Designing a nanobody against a nitrogen fixation protein

The nanobody covers a surface of mixed loops, helices and strands on its target, a nitrogen fixation protein from Pseudomonadota. The patch includes the start of the target chain, and its acidic and basic side chains lie among nonpolar ones. Every structure and effect described here is a prediction, and none rests on a binding measurement.

Target sequence: MKIGVSSQNFRTITGHAGKARRFFVYAVEGDNNFAEIDRIDLPKTESMHEANPYAPHPLDALDVLITGGCGDGFVGKMARRGVQVVRTGMTDPLEAVAYFVRGEALPPPGAEADDHDHDHHHDEGGCGCSHRA

Starting nanobody: QVQLVESGGGLVQAGGSLRLSCAASGIISNIKKVGWYRQAPGKERELVAGISIFLGRTYYADSVKGRFTISRDNAKNTVYLQMNSLKPEDTAVYYCAALEETNLYKWYWGQGTQVTVSS

Residues are numbered sequentially along each chain, not by an antibody scheme. CDR1, CDR2 and CDR3 are the binder's three variable loops. Each variant is made from, and compared with, the current lead, which at first is the starting nanobody.

1. What does K33Y in CDR1 do? The variant is predicted to bind far worse. Binder K33 hydrogen bonds to the backbone of target D60, L62 and G82, whereas with tyrosine the nanobody cannot be placed reliably. Lysine's ammonium group can serve several carbonyl oxygens at once, which a bulky ring with one hydroxyl probably cannot match.

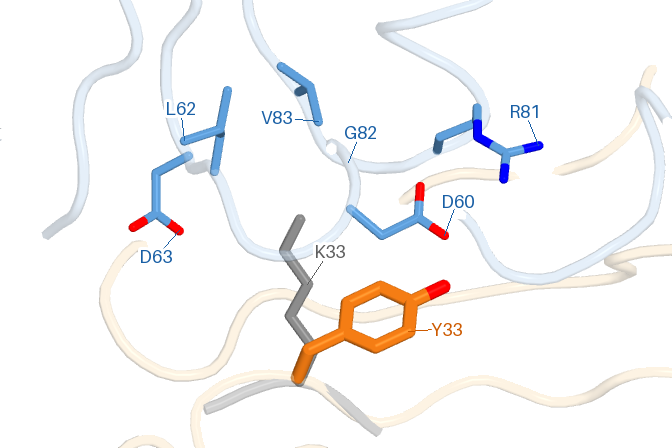
K33Y laid onto the earlier design's pose, with the old side chain in gray, the new one in orange and target residues, including D60, L62 and G82, in blue. The close-ups each come from a single predicted structure, whose polar contacts are dashed; a bond that most other predictions lack is treated as absent in the text.

2. How does F54V in CDR2 fare? Predicted binding is about the same, and the change is not kept. Both phenylalanine and valine rest against target M1, so a small nonpolar side chain seems enough for this contact.

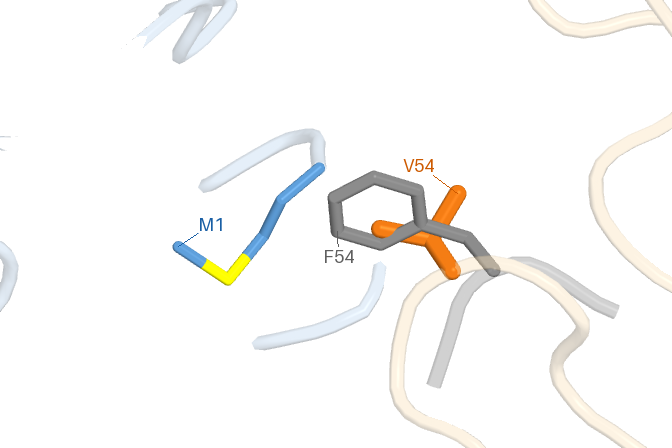
F54V beside target M1.

3. What about F54Y at the same position? Again, expected affinity hardly moves. Tyrosine keeps the contact with target M1. Elsewhere, binder R57 loses its hydrogen bond to target Q84 and binder W107 leaves target P56, at no evident net cost.

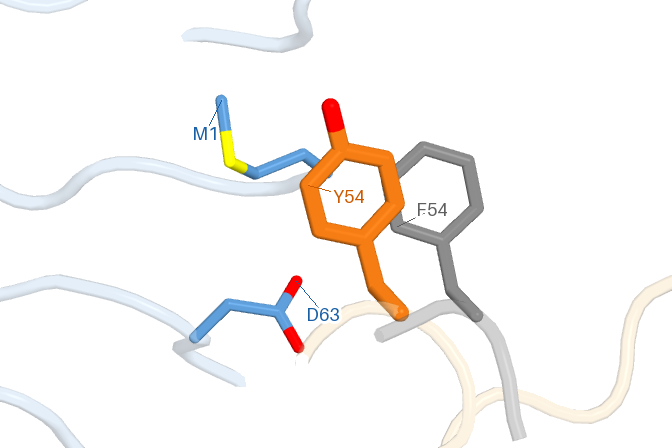
F54Y with target M1 and D63.

4. What happens with K33Q in CDR1? This is a far poorer predicted binder. The lysine's bonds to the target backbone give way to a complex with no dependable arrangement. Glutamine can donate hydrogen bonds but is shorter and neutral, which suggests that the site needs lysine's reach or charge as well.

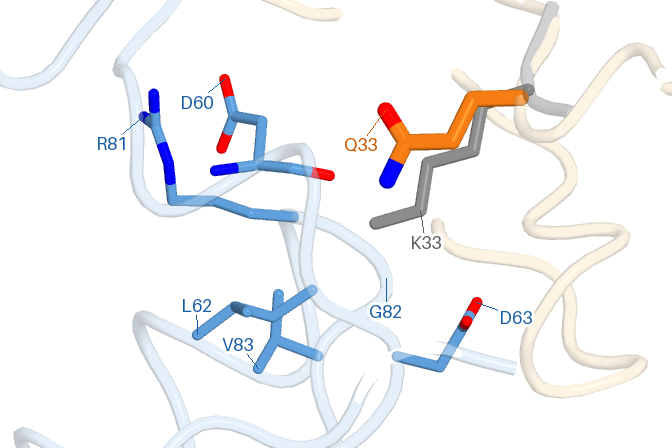
K33Q laid onto the earlier design's pose, near target D60, L62 and G82.

5. What comes of combining S52N, F54M and R57Q in CDR2? Predicted binding is essentially unchanged, so the starting nanobody remains the current lead. Binder N52 hydrogen bonds to target D63, which serine only grazes. However, M54 gives up the contact with target M1, and Q57 the bond to target Q84. The gain and losses may cancel, or each may matter little.

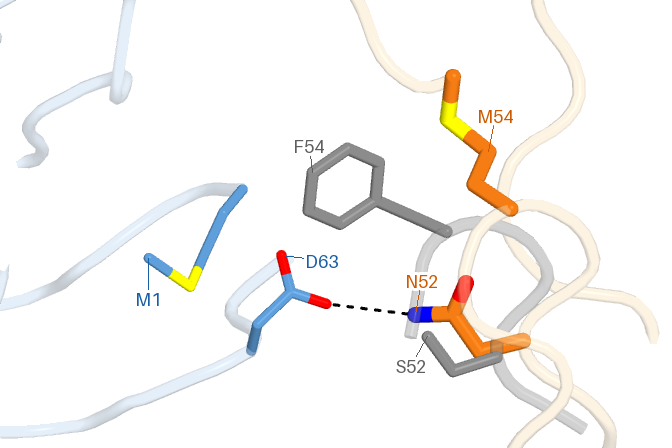
S52N and F54M with target M1 and D63.

6. How does K32R in CDR1 compare? It is predicted to bind far better and becomes the current lead. Arginine keeps lysine's salt bridge to target D63 and hydrogen bond to the backbone of target A61. It also lies against target K2, despite their like charges. In CDR3, L104 gains contacts with target V25 and I37, and Y105 trades its contact with target P58 for a hydrogen bond to D38. In CDR2, L55 and R57 let go of target D63 and Q84, respectively. The broad, flat guanidinium group may fill this site more fully and help seat CDR3.

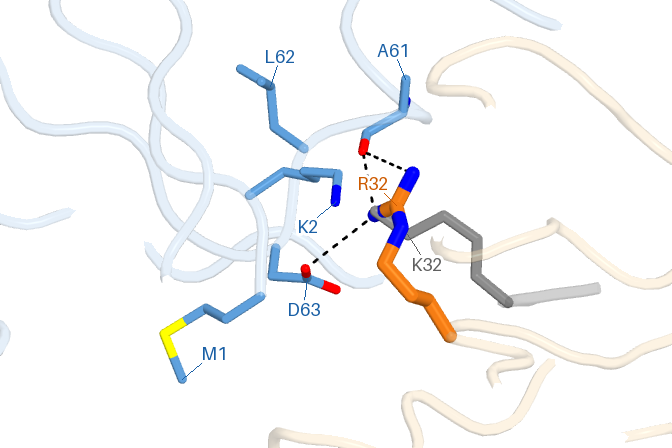
K32R among target K2, A61 and D63.

7. What does S52N in CDR2 do alone? The variant is about as likely to bind, by the model, and is set aside. Where serine makes only glancing contact, asparagine hydrogen bonds to target D63 and the backbone of G82. Binder W109 also meets target P56, but K33 loses a bond to the backbone of target R81 and L99 leaves target A61. New hydrogen bonds need not bring a net gain.

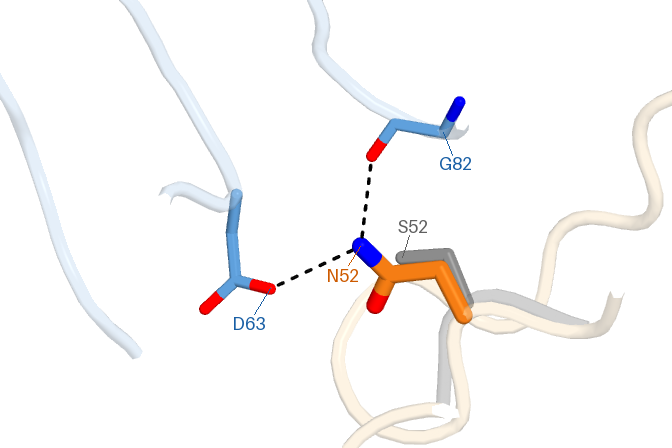
S52N with target D63 and G82.

8. What is the effect of L55Q in CDR2? The change is expected to reduce affinity. In the current lead, leucine sits against target Q84, and glutamine replaces that packing with a hydrogen bond. A polar group must shed water to make such a bond, so the exchange may be worth less than the nonpolar contact.

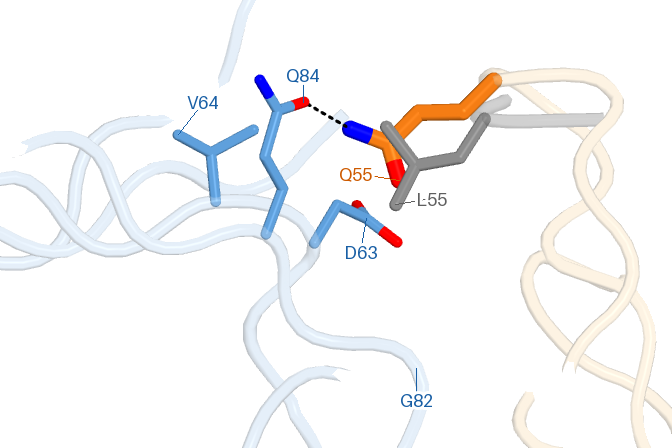
L55Q near target D63, V64 and Q84.

9. And L55E? It is predicted to impair binding greatly. Glutamate loses the contact with target Q84 and only brushes M1. Binder R57 gains a bond to the backbone of target G82, but K33, F54 and L104 each lose a contact. Repulsion from nearby target D63 could explain why the acid fares worse than the neutral amide.

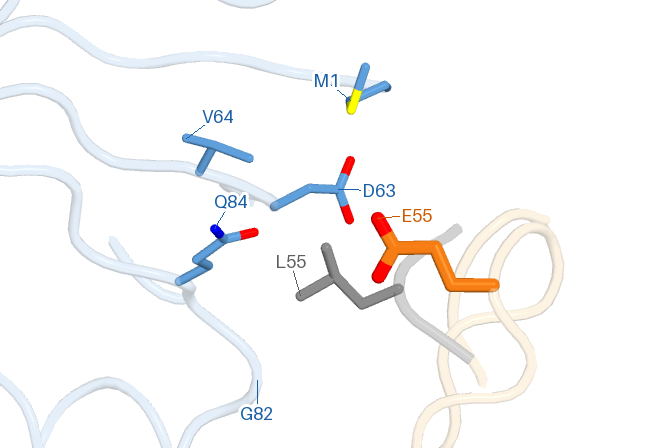
L55E near target M1, D63 and Q84.

10. How do Y59W in CDR2 and Y105V in CDR3 work together? They make a poorer predicted binder. Tryptophan covers target R80, R81 and G82, as Y59 does. Valine, though, loses Y105's hydrogen bond to target D38 and its packing against D38, I40 and A61. That loss is the likelier cause, although neither change is tested alone.

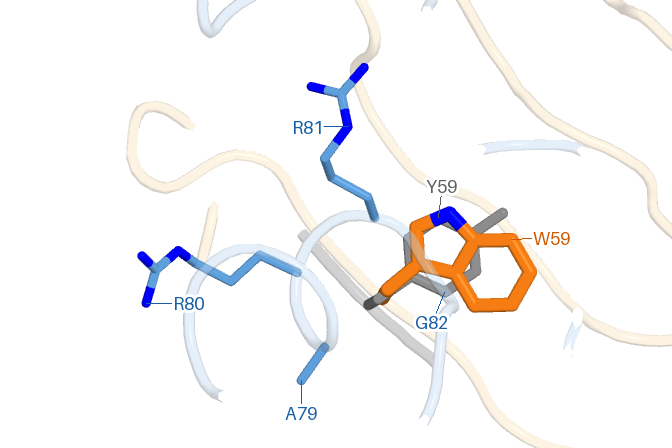
Y59W with target A79, R80, R81 and G82.

11. What follows from K33D in CDR1 with F54D in CDR2? By the model, the variant is far less likely to bind, and its position on the target is uncertain. D33 brings a negative charge to backbone oxygens that accept hydrogen bonds from lysine, while D54 removes the ring that meets target M1. The other replacements of K33 suggest that K33D could account for the loss, but the two effects are not separated.

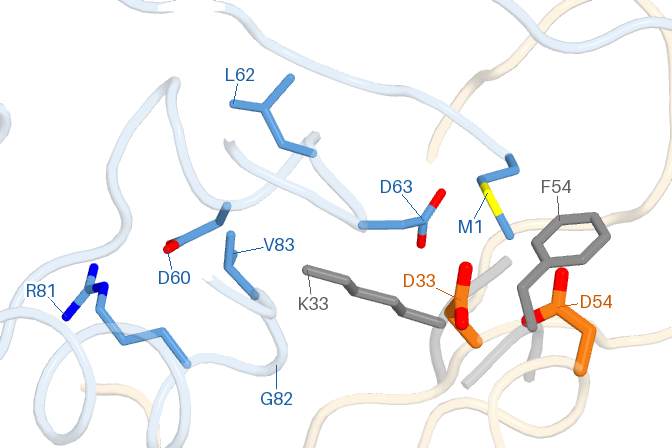
K33D and F54D laid onto the earlier design's pose, near target M1, D60, L62 and G82.

12. What does L99Y in CDR3 bring? It is predicted to bind much worse. Leucine touches target A61, whereas tyrosine lies against D60. Some contacts form elsewhere, including a bond from binder S52 to target D63, but L104 leaves target I37 and A61, and Y105 loses its bond to target D38. The larger ring appears to displace the neighbouring part of CDR3.

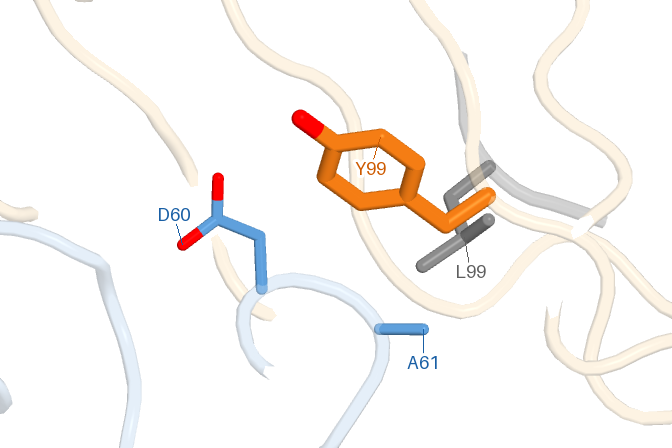
L99Y with target D60 and A61.

13. What if R32L in CDR1 joins E101S and L104F in CDR3? Together they are expected to reduce affinity sharply, and no trustworthy complex emerges. The changes remove the charges behind two salt bridges, from binder R32 to target D63 and from binder E101 to target K2. They also put a rigid ring where L104 fits among target K2, V25, I37, D38 and A61. Any of the three could contribute.

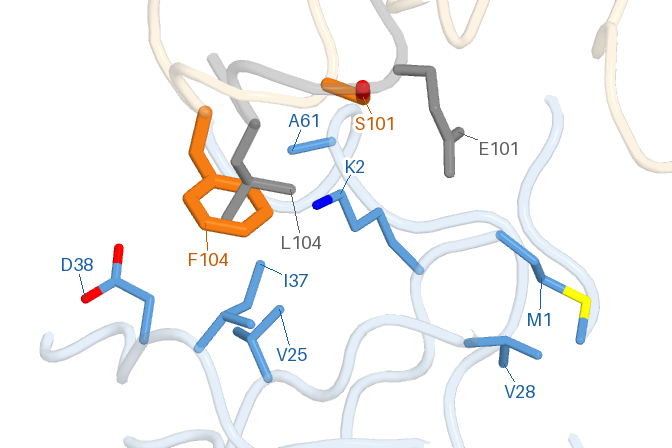
L104F and E101S with target M1, K2, V25, I37, D38 and A61.

14. How does L99S in CDR3 turn out? It gives a much poorer predicted binder. Serine loses leucine's contact with target A61 and finds no lasting substitute. Binder L104 shifts from target I37 to I40, and Y105 moves toward target P58, losing its contact with A61 and its bond to D38. Since both a larger and a smaller residue disturb these neighbours, leucine's size and nonpolar shape probably help position the loop.

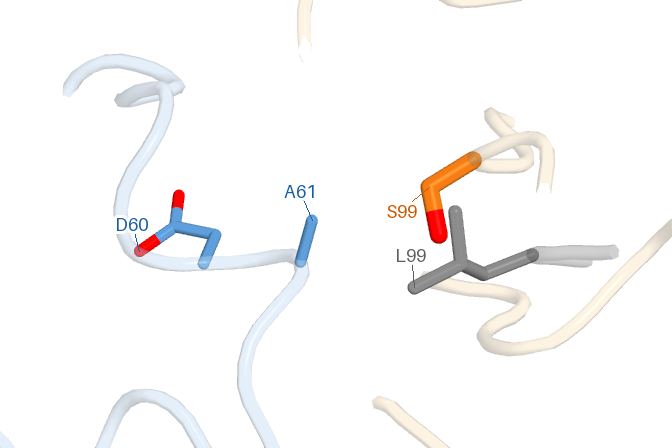
L99S with target D60 and A61.

15. What results from L55S in CDR2 with L99M and L104Y in CDR3? The set is predicted to impair binding severely. S55 loses the contact with target Q84, while M99 touches both D60 and A61. Y104 abandons target K2, V25 and I37 for I40 and P58, and hydrogen bonds to D38 as binder Y105 loses that bond. This rearrangement may be costly, but its share cannot be separated from that of the other changes.

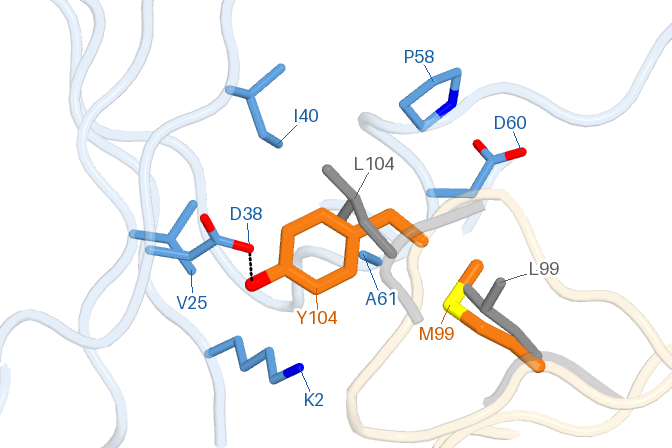
L104Y and L99M near target K2, D38, D60 and A61, with the old binder laid onto the new pose.

16. What does F54V in CDR2 do now that the binder carries R32? It is predicted to improve binding, and the variant becomes the current lead. Valine keeps the contact with target M1 and adds one with D63, although binder L104 leaves target I37. The same change is neutral in the starting nanobody, so its value seems to depend on how R32 settles the interface.

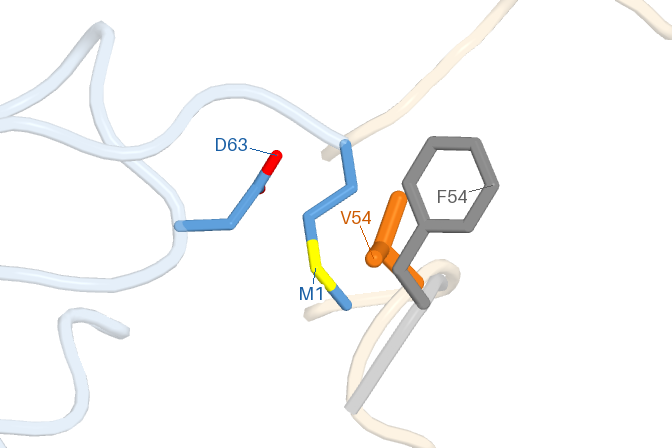
F54V with target M1 and D63.

17. How does N30S in CDR1 fare alongside S52N in CDR2? The pair makes a better predicted binder, and both changes are carried forward. Neither residue at position 30 has a lasting contact with the target. Binder N52 again turns a glancing touch into hydrogen bonds with target D63 and the backbone of G82, while L55 meets target D63 and W109 meets target P56. S52N alone is neutral in an earlier design, so the gain could reflect N30S, the presence of V54, or the combination.

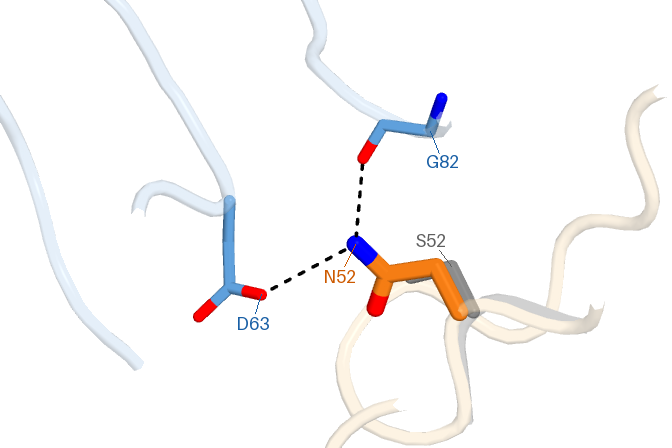
S52N beside target D63 and G82.

18. What about I28T in CDR1 with E100L and T102S in CDR3? These changes are expected to enhance affinity, and the variant becomes the current lead. None of the three positions holds a contact with the target before or after. Binder K33 regains packing against target G82, but the contacts do not really explain the result.

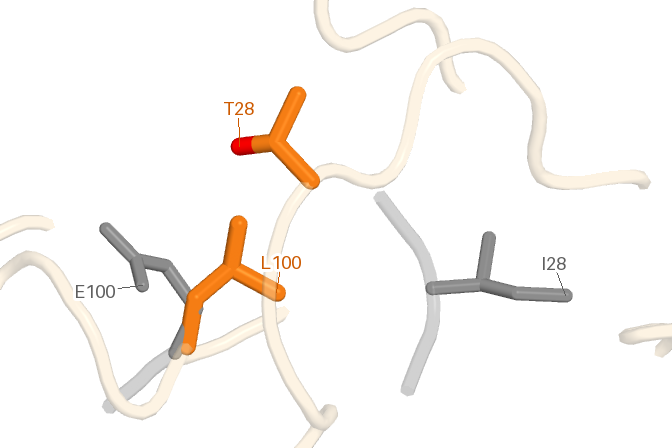
I28T and E100L, with the old binder laid onto the new pose and no target residue close enough to draw.

Variant 18 is the best design overall. It carries I28T, N30S, K32R, S52N, F54V, E100L and T102S, is predicted to bind far better than the starting nanobody, and has a confidently modelled interface.

Final nanobody: QVQLVESGGGLVQAGGSLRLSCAASGITSSIRKVGWYRQAPGKERELVAGINIVLGRTYYADSVKGRFTISRDNAKNTVYLQMNSLKPEDTAVYYCAALLESNLYKWYWGQGTQVTVSS

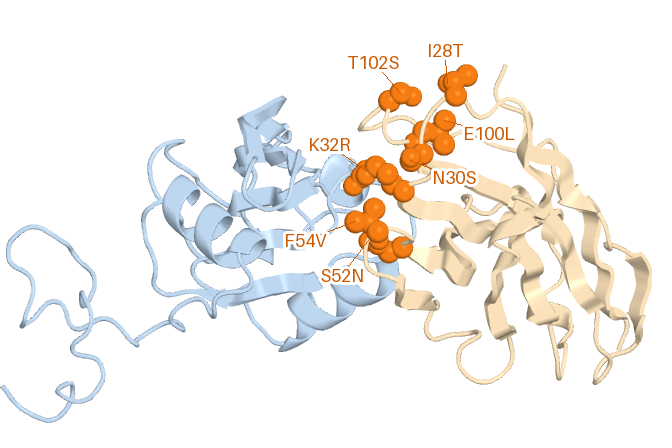
The whole final complex, with the target in pale blue, the binder in pale orange and the side chains that differ from the start as orange spheres.

Against this target, the predictions favor two positive side chains in CDR1: arginine at 32, pairing with target D63, and lysine at 33, bonding to the backbone of target D60, L62, R81 and G82. In CDR2 they favor leucine at 55 and, once R32 is present, valine at 54. Asparagine at 52 adds hydrogen bonds, though its benefit appears only in combination, and Y59 covers target R80 to G82.

In CDR3, the favored design keeps leucines at 99 and 104, glutamate at 101 opposite target K2, tyrosine at 105 bonded to target D38, and tryptophan at 107 against target D60. The binder's framework extends the interface, with Y37 and W109 on target P56, L47 on target Y54 and D62 paired with target R80, although no variant tests these positions.

The predictions argue against replacing binder K33, putting a polar or especially an acidic residue at 55, or exchanging L99 for a much larger or smaller side chain. They also disfavor the combinations that alter L104 or Y105. An added hydrogen bond is best judged by what it displaces, and a neutral change is worth revisiting once its surroundings have changed.